# Reshaping a nanobody against a response regulator

The target was a response regulator, or possibly one domain of it, from a protein family known for its role in two-component signalling. Its binding site was a set of acidic loops beside a stretch of helix.

Target sequence: MAQEREGTILFVDDEREVADAYALRLRSRYGDVRTAYGGEEALVEMDDTVDVVLLDRRMPYSGDNVLRDLRDYGYDCRIIMVTAVDPGFGIVDMPFDDYLCKPIDKEDLFAAIDQQLEAASYDDPLTAFFSLTAKLAVLEAEHTAEQLAESTEYLRMQRRSEKLREELAVSEENFTEMRETFTAINRAG

Starting nanobody (VHH): QVQLQESGGGLEQAGDSLRLSCAASGLGISFKRSGWFRQAPGKEREFVAYIYKSSGKTYYTNSVKGRFTISRDNAKNTVYLQMNSLKPEDTAVYYCARALLNGSSTSESRFHYWGQGTQVTVSS

Here is the predicted structure of the unmutated complex.
Amino acid sequence: MAQEREGTILFVDDEREVADAYALRLRSRYGDVRTAYGGEEALVEMDDTVDVVLLDRRMPYSGDNVLRDLRDYGYDCRIIMVTAVDPGFGIVDMPFDDYLCKPIDKEDLFAAIDQQLEAASYDDPLTAFFSLTAKLAVLEAEHTAEQLAESTEYLRMQRRSEKLREELAVSEENFTEMRETFTAINRAG
Amino acid sequence: QVQLQESGGGLEQAGDSLRLSCAASGLGISFKRSGWFRQAPGKEREFVAYIYKSSGKTYYTNSVKGRFTISRDNAKNTVYLQMNSLKPEDTAVYYCARALLNGSSTSESRFHYWGQGTQVTVSS
């Protein structure tokens, strides 16, 4: 039998049919997939065993609030925003690890989760770099070159990312491959 | 490459205490759980305890609850096992192990890095 991917996944979306459809898809690859049908339920279902949270933003108790609450509690999970909400420049302050715009195909969803499962062991500089890389990638997909050039937040992040990339390229043996795999994911819906 | 080295093993009398240490060396990997396993002569290796790096929450096999305490020092990348009220059945090679992912499984397959082991012998 094919071996299921290691990792515990929590999928959060208040639309039950959507959550169940995504969970069914995820269960074809991952052996431990859990669902929560809202932000408050997500906080109840969350514990130390969860590796990756897939989190919708538009919910009655919003995904943005859940994201903040999970980070305030200090869980060491990876958080991927999976949402139809187009990203504005305000995402620069959000403490997620990746951002995927719906609709997202199965291969990109699996690749994003697999990357975060590998990234769970990353130290702080690697984590910071890939968080910045995800924000840059999704903003670049959703904005024109003129809009990007006018955003001080985007330009600051770009400079920070370049500095970290240079440092990590020296200190991390597999860094180039890690970065290429990460940036290959289609994050735009 | 990550390497784990246990220390602190030795010969003790029943009722005594012993503290094991496990230092990790190597670059760039953040573990999510640290654990201890043991293997008595002629037996399969068995789970003893684990600790979550982030929360510090701990879990123990039933035979050691109340006697053993696992702890960690994240700044030194070191994990400890304080073994009190030692019994002859605690005699084993003790292995430290680290898991790259969270979860709650005590299966050896969920721990990705292993030390070479340190002998603990408890005489009656």

The binder's CDR1 loop met target Asp76, Ala120 and Ser121. Its CDR2 lay against target Asp48, Gly74 and Asp76, while CDR3 reached target Glu6, Leu117 and the stretch from Asp48 to Asp51. Numbering is sequential along each chain and follows no antibody scheme.

None of these binders was made or tested; all structures and outcomes are predictions. Each candidate was built from the best design so far, called the template, and compared with it.

## 1. L101I

Binder Leu101, in CDR3, rested against target Glu6, Asp51 and Leu117. In predicted binding, L101I was a step backward from the template. The candidate had no reliable placement, but since isoleucine is equally large and also hydrophobic, side-chain shape may have mattered.

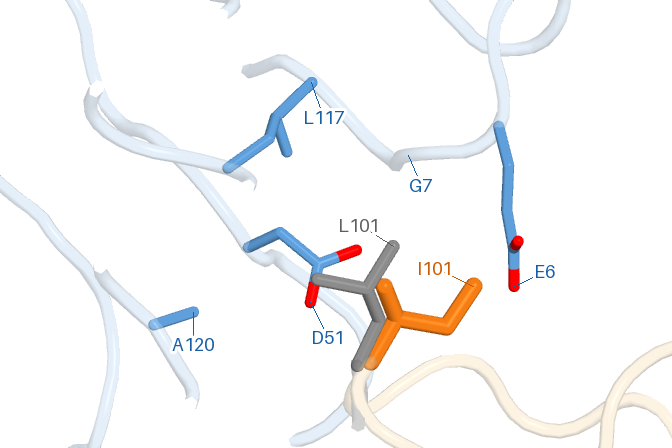
L101I overlaid on the template's pose near target Glu6, Asp51 and Leu117, with the old side chain gray, the new one orange and target residues blue. These views use one predicted model apiece and draw its polar contacts as dashes; the description keeps to bonds found in a majority of the models.

## 2. S55G

In CDR2, binder Ser55 hydrogen-bonded to target Asp48. The modelled interface with S55G was likely worse than the template's. Its binding geometry was uncertain; losing the hydroxyl or loosening the loop could account for the decline.

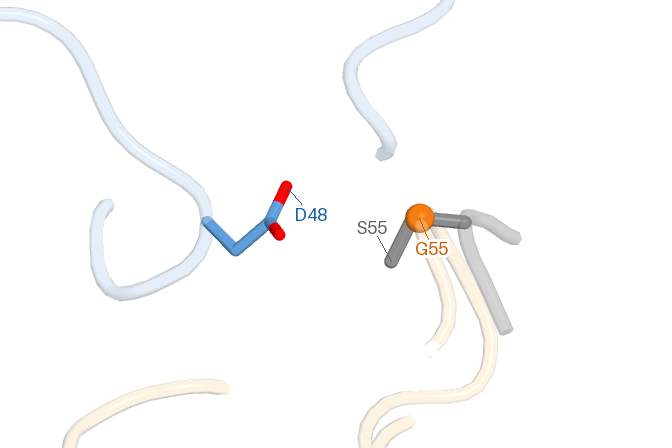
S55G beside target Asp48.

## 3. S30T/S54A/N102D

Binder Ser30 paired backbones with target Ser121, and binder Ser54 hydrogen-bonded to the backbone of target Gly74. Binder Asn102 lay against target Asp48 and Thr49 and bonded to Val50 and Asp51.

S30T/S54A/N102D yielded a binder predicted to grip less firmly than the template. No dependable complex emerged. An aspartate among acidic residues may have been repelled, though no swap could be blamed individually.

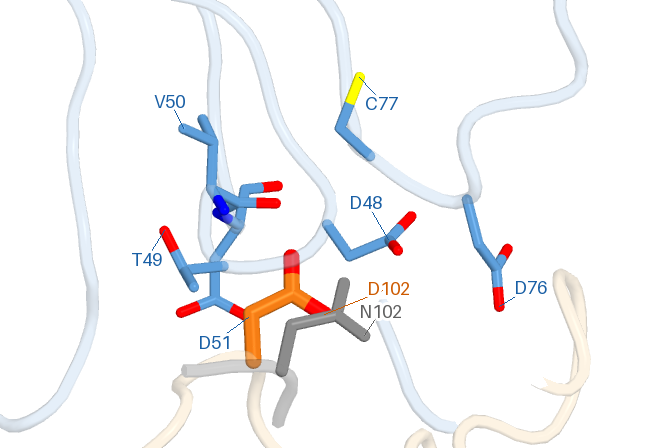
N102D overlaid on the template's pose, with target Asp48 to Asp51 and Asp76.

## 4. Y52N/L100V/L101Q

Binder Tyr52, in CDR2, leaned on target Asp48. In CDR3, Leu100 grazed target Ala120 and Ser121, while Leu101 met target Glu6, Asp51 and Leu117. The computed verdict on Y52N/L100V/L101Q was a loss. The new contacts could not be assigned, but giving up nonpolar surface at several positions was a plausible cost.

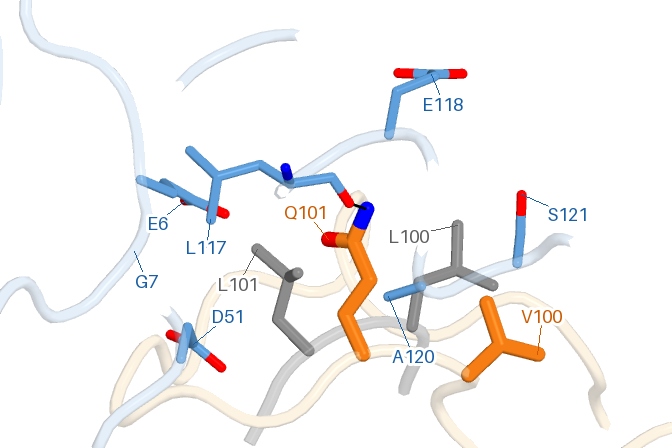
L100V/L101Q near target Glu6, Asp51, Leu117, Ala120 and Ser121.

## 5. Y52Q

Y52Q exchanged the binder's aromatic ring against target Asp48 for a flexible amide. This candidate was expected to bind less avidly than the template. It settled into no clear position, perhaps because glutamine lacked the ring's broad, rigid surface.

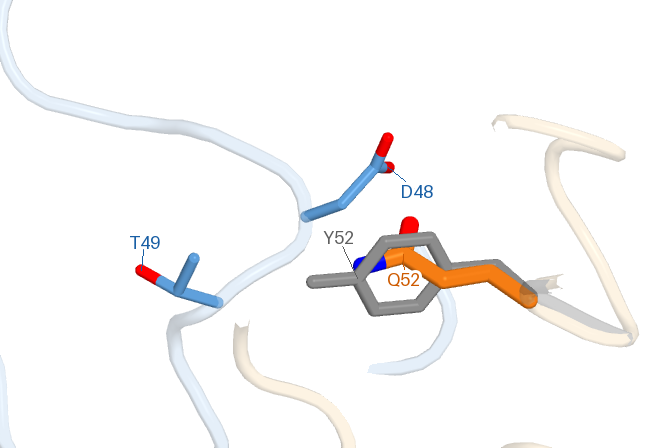
Y52Q overlaid on the template's pose beside target Asp48 and Thr49.

## 6. N102W

N102W put tryptophan where binder Asn102 had hydrogen-bonded to the backbone of target Val50 and, through its own backbone, to target Asp51. For predicted binding, this was a setback relative to the template. The complex was poorly defined. A bulky indole probably could not reproduce the small amide's fit against the target loop.

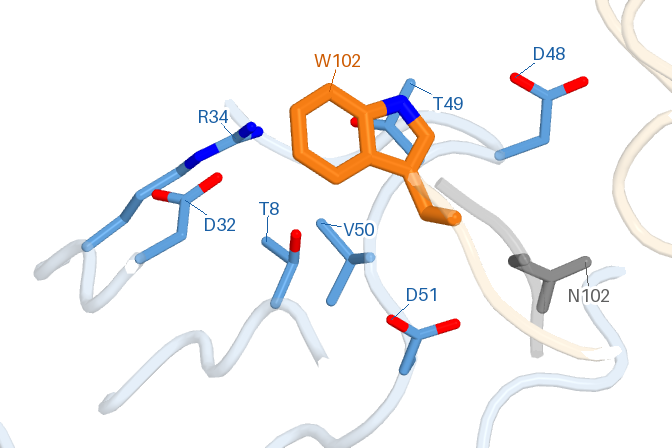
N102W with target Thr8 and Asp48 to Asp51.

## 7. L101D/G103F/S104G

These swaps all fell in the binder's CDR3, where Leu101 touched target Glu6, Asp51 and Leu117, Gly103 paired backbones with target Thr49, and Ser104 brushed that same threonine. The computed interface was likely poorer than the template's.

No trustworthy arrangement was found. A carboxylate between two acids and a ring in place of glycine were both possible liabilities, but their effects could not be separated.

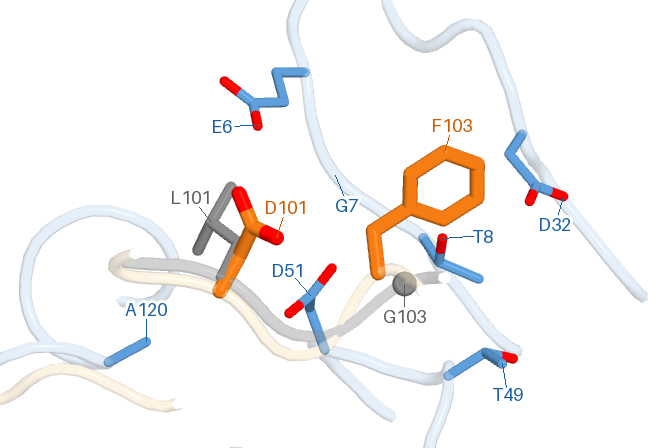
L101D/G103F overlaid on the template's pose near target Glu6, Thr49 and Asp51.

## 8. S30D/N102Y/S104Y

Binder Ser30 contacted target Ser121, while binder Asn102 and, lightly, Ser104 met the target loop around Thr49. S30D/N102Y/S104Y gave a weaker predicted grip than the template's. Its placement remained unresolved, leaving added negative charge and aromatic bulk as tentative explanations.

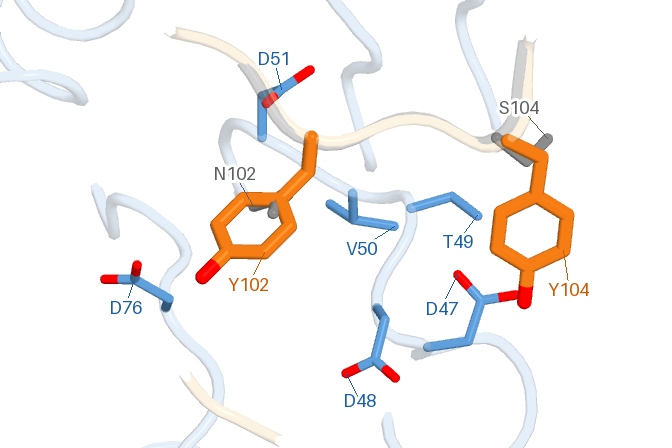
N102Y/S104Y overlaid on the template's pose along target Asp47 to Asp51.

## 9. K32R

Binder Lys32, in CDR1, formed a salt bridge with target Asp76 and a hydrogen bond to the backbone of target Ala120. The computed verdict on K32R was a large gain, and the candidate became the template.

Arginine kept both interactions, and binder Asn102 gained a hydrogen bond to target Asp76. The broad guanidinium group may have linked its partners with better geometry, outweighing its closeness to the positive target Arg78.

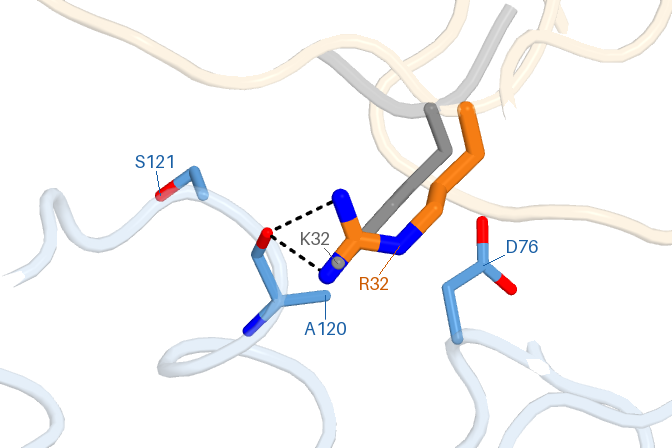
K32R with target Asp76, Ala120 and Ser121.

## 10. R32K/L101F/G103S

Binder Arg32 linked target Asp76 and Ala120, binder Leu101 sat against target Glu6, Asp51 and Leu117, and binder Gly103 bonded to target Thr49. With R32K/L101F/G103S, the binder was expected to bind far less avidly than the template.

No convincing bound structure resulted. Returning to lysine undid a large gain and might alone explain the drop, so little could be learned about the other swaps.

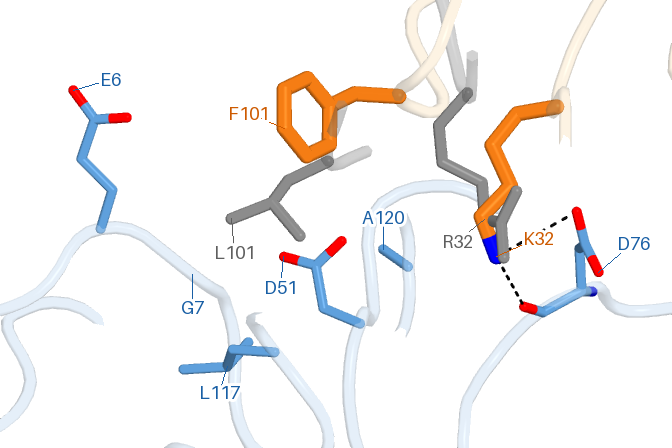
R32K/L101F with target Glu6, Asp51, Asp76, Leu117 and Ala120.

## 11. S54K

Binder Ser54, in CDR2, touched target Asp76 and bonded to the backbone of target Gly74. In modelled binding, S54K was a step down from the template.

Lysine retained those contacts and packed against target Gly74, but formed no salt bridge. Binder Asn102 traded its bond to the side chain of target Asp76 for one to that residue's backbone. The longer side chain may have disturbed a useful network without pairing its own charge.

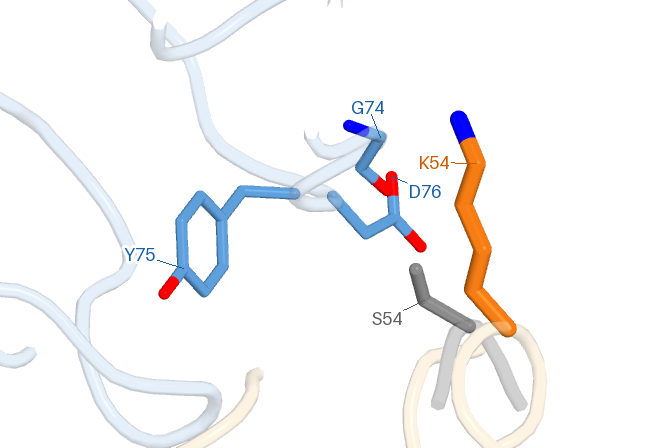
S54K beside target Gly74, Tyr75 and Asp76.

## 12. G28F

Binder Gly28, in CDR1, only skimmed target Ser121 and Asp123. The predicted interface with G28F was likely better than the template's, and the swap was carried forward alongside K32R.

Phenylalanine lay against target Asp123 and Leu126, and its backbone hydrogen-bonded to that of Asp123. The ring probably extended the interface onto nonpolar surface that glycine could not reach.

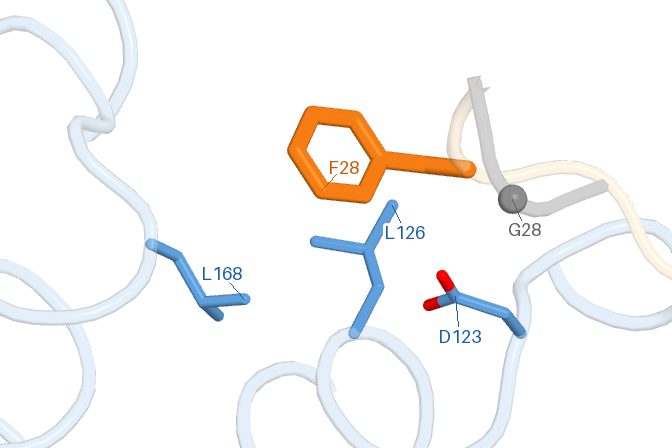
G28F near target Asp123, Leu126 and Leu168, with the old binder overlaid on the new pose.

## 13. Y52K

Y52K placed a positive side chain where the binder's tyrosine had rested on target Asp48. It yielded a binder predicted to hold far less firmly than the template.

Lysine nevertheless formed a salt bridge with target Asp48 and bonded to its backbone, so the contacts did not explain the loss. Together with Y52Q, this suggested that the ring's shape was worth more than an extra charge pair.

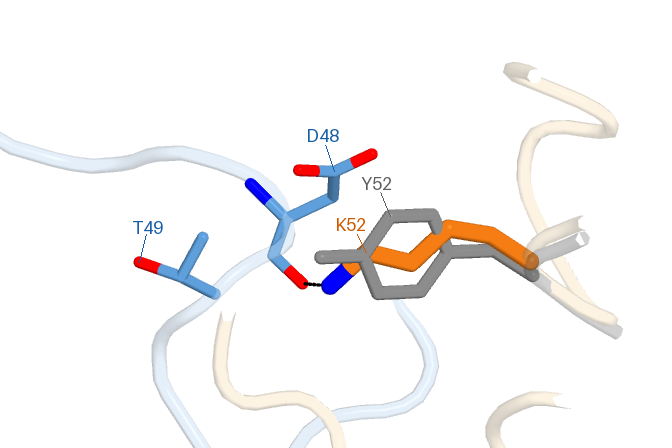
Y52K beside target Asp48 and Thr49.

## 14. N102Y

In this template, binder Asn102 touched target Thr49 and hydrogen-bonded to target Val50, Asp51 and Asp76. The predicted verdict on N102Y was a large loss.

Tyrosine kept the latter two bonds but lost the one to the Val50 backbone. Binder Lys53 gained a salt bridge with target Asp76, yet binder Arg32 and Ser54 stopped packing there, and binder Phe28 left target Leu126. The larger residue seemed to unsettle the wider interface.

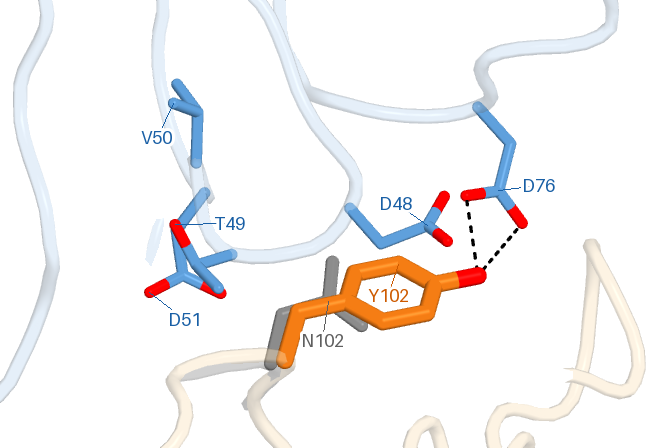
N102Y with target Asp48 to Asp51 and Asp76.

## 15. S30L

Binder Ser30, in CDR1, shared a backbone hydrogen bond with target Ser121. The S30L binder was expected to bind much less avidly than the template.

Leucine lost that bond and made only glancing contact. Binder Phe28 and Leu100 lost their packing against target Leu126 and Ser121, respectively, and binder Arg110 lost its salt bridge to target Glu6. A bulky hydrophobic group in this polar spot may have shifted how the whole binder sat.

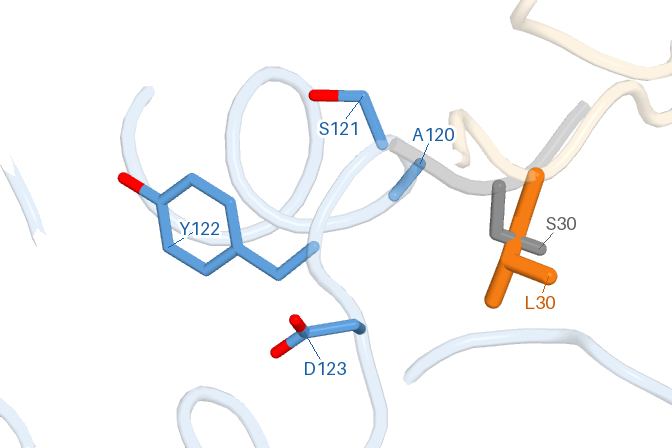
S30L beside target Ala120 to Asp123.

## 16. I29L/S30N/K53R

In the binder's CDR1, Ile29 lightly touched target Ser121 and Asp123, and Ser30 paired backbones with target Ser121. Binder Lys53, in CDR2, had no lasting target contact. In predicted binding, I29L/S30N/K53R improved on the template and replaced it.

Binder Leu29 now packed against target Ser121. Binder Asn30 kept the backbone pairing, added another bond from its backbone to target Ser121, and touched target Asp123. The backbone of binder Leu100 also bonded to target Ser121, although binder Arg32 lost its packing against target Ala120. Binder Arg53 found no steady partner. Closer engagement of target Ser121 probably helped, but no single swap could take the credit.

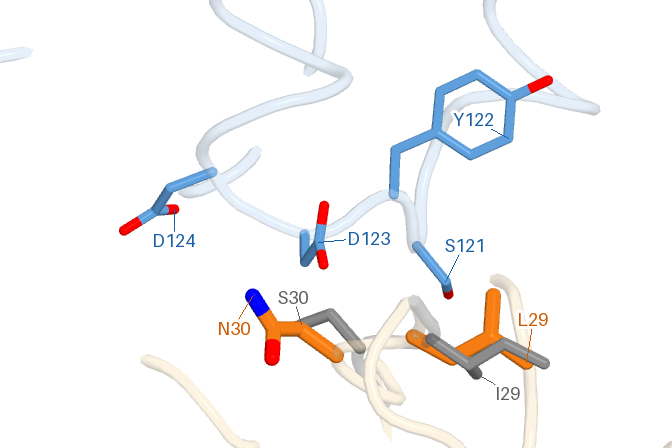
I29L/S30N beside target Ser121 to Asp124.

## The resulting design

The best design was candidate 16, which carried G28F/I29L/S30N/K32R/K53R. Its interface was confidently modelled, and its predicted binding was far better than the starting nanobody's.

Final sequence: QVQLQESGGGLEQAGDSLRLSCAASGLFLNFRRSGWFRQAPGKEREFVAYIYRSSGKTYYTNSVKGRFTISRDNAKNTVYLQMNSLKPEDTAVYYCARALLNGSSTSESRFHYWGQGTQVTVSS

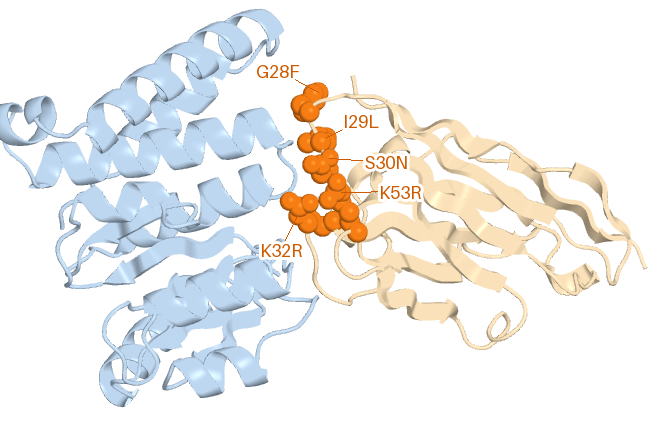
The final complex, with the target pale blue, the binder pale orange and side chains that differ from the start as orange spheres.

## What this target wants from a binder

The predictions favored building on the binder's CDR1. The clearest preferences were arginine at position 32, linking target Asp76 to the Ala120 backbone, and phenylalanine at 28, reaching target Leu126. Position 30 appeared to need a compact polar residue that preserved backbone pairing with target Ser121. Binder Leu29, Asn30 and Arg53 were supported only as a group.

Elsewhere, the predictions favored keeping binder Tyr52 and Ser55 against target Asp48, a small serine at 54, leucine at 101 near target Leu117, and asparagine at 102 among target Val50, Asp51 and Asp76. Binder Gly103 paired backbones with target Thr49 but was never changed alone. Binder Lys57 paired with target Asp48, and binder Arg110 and His112 engaged target Glu6, though none of these was varied.

The predictions argued against bulky residues at binder positions 30 and 102, and against removing the ring at 52. Every candidate that added an aspartate also fared worse, although each carried other swaps. Even on this acidic surface, lysine at 52 or 54 weakened predicted binding, so a positive charge seemed useful only where the side chain also fitted.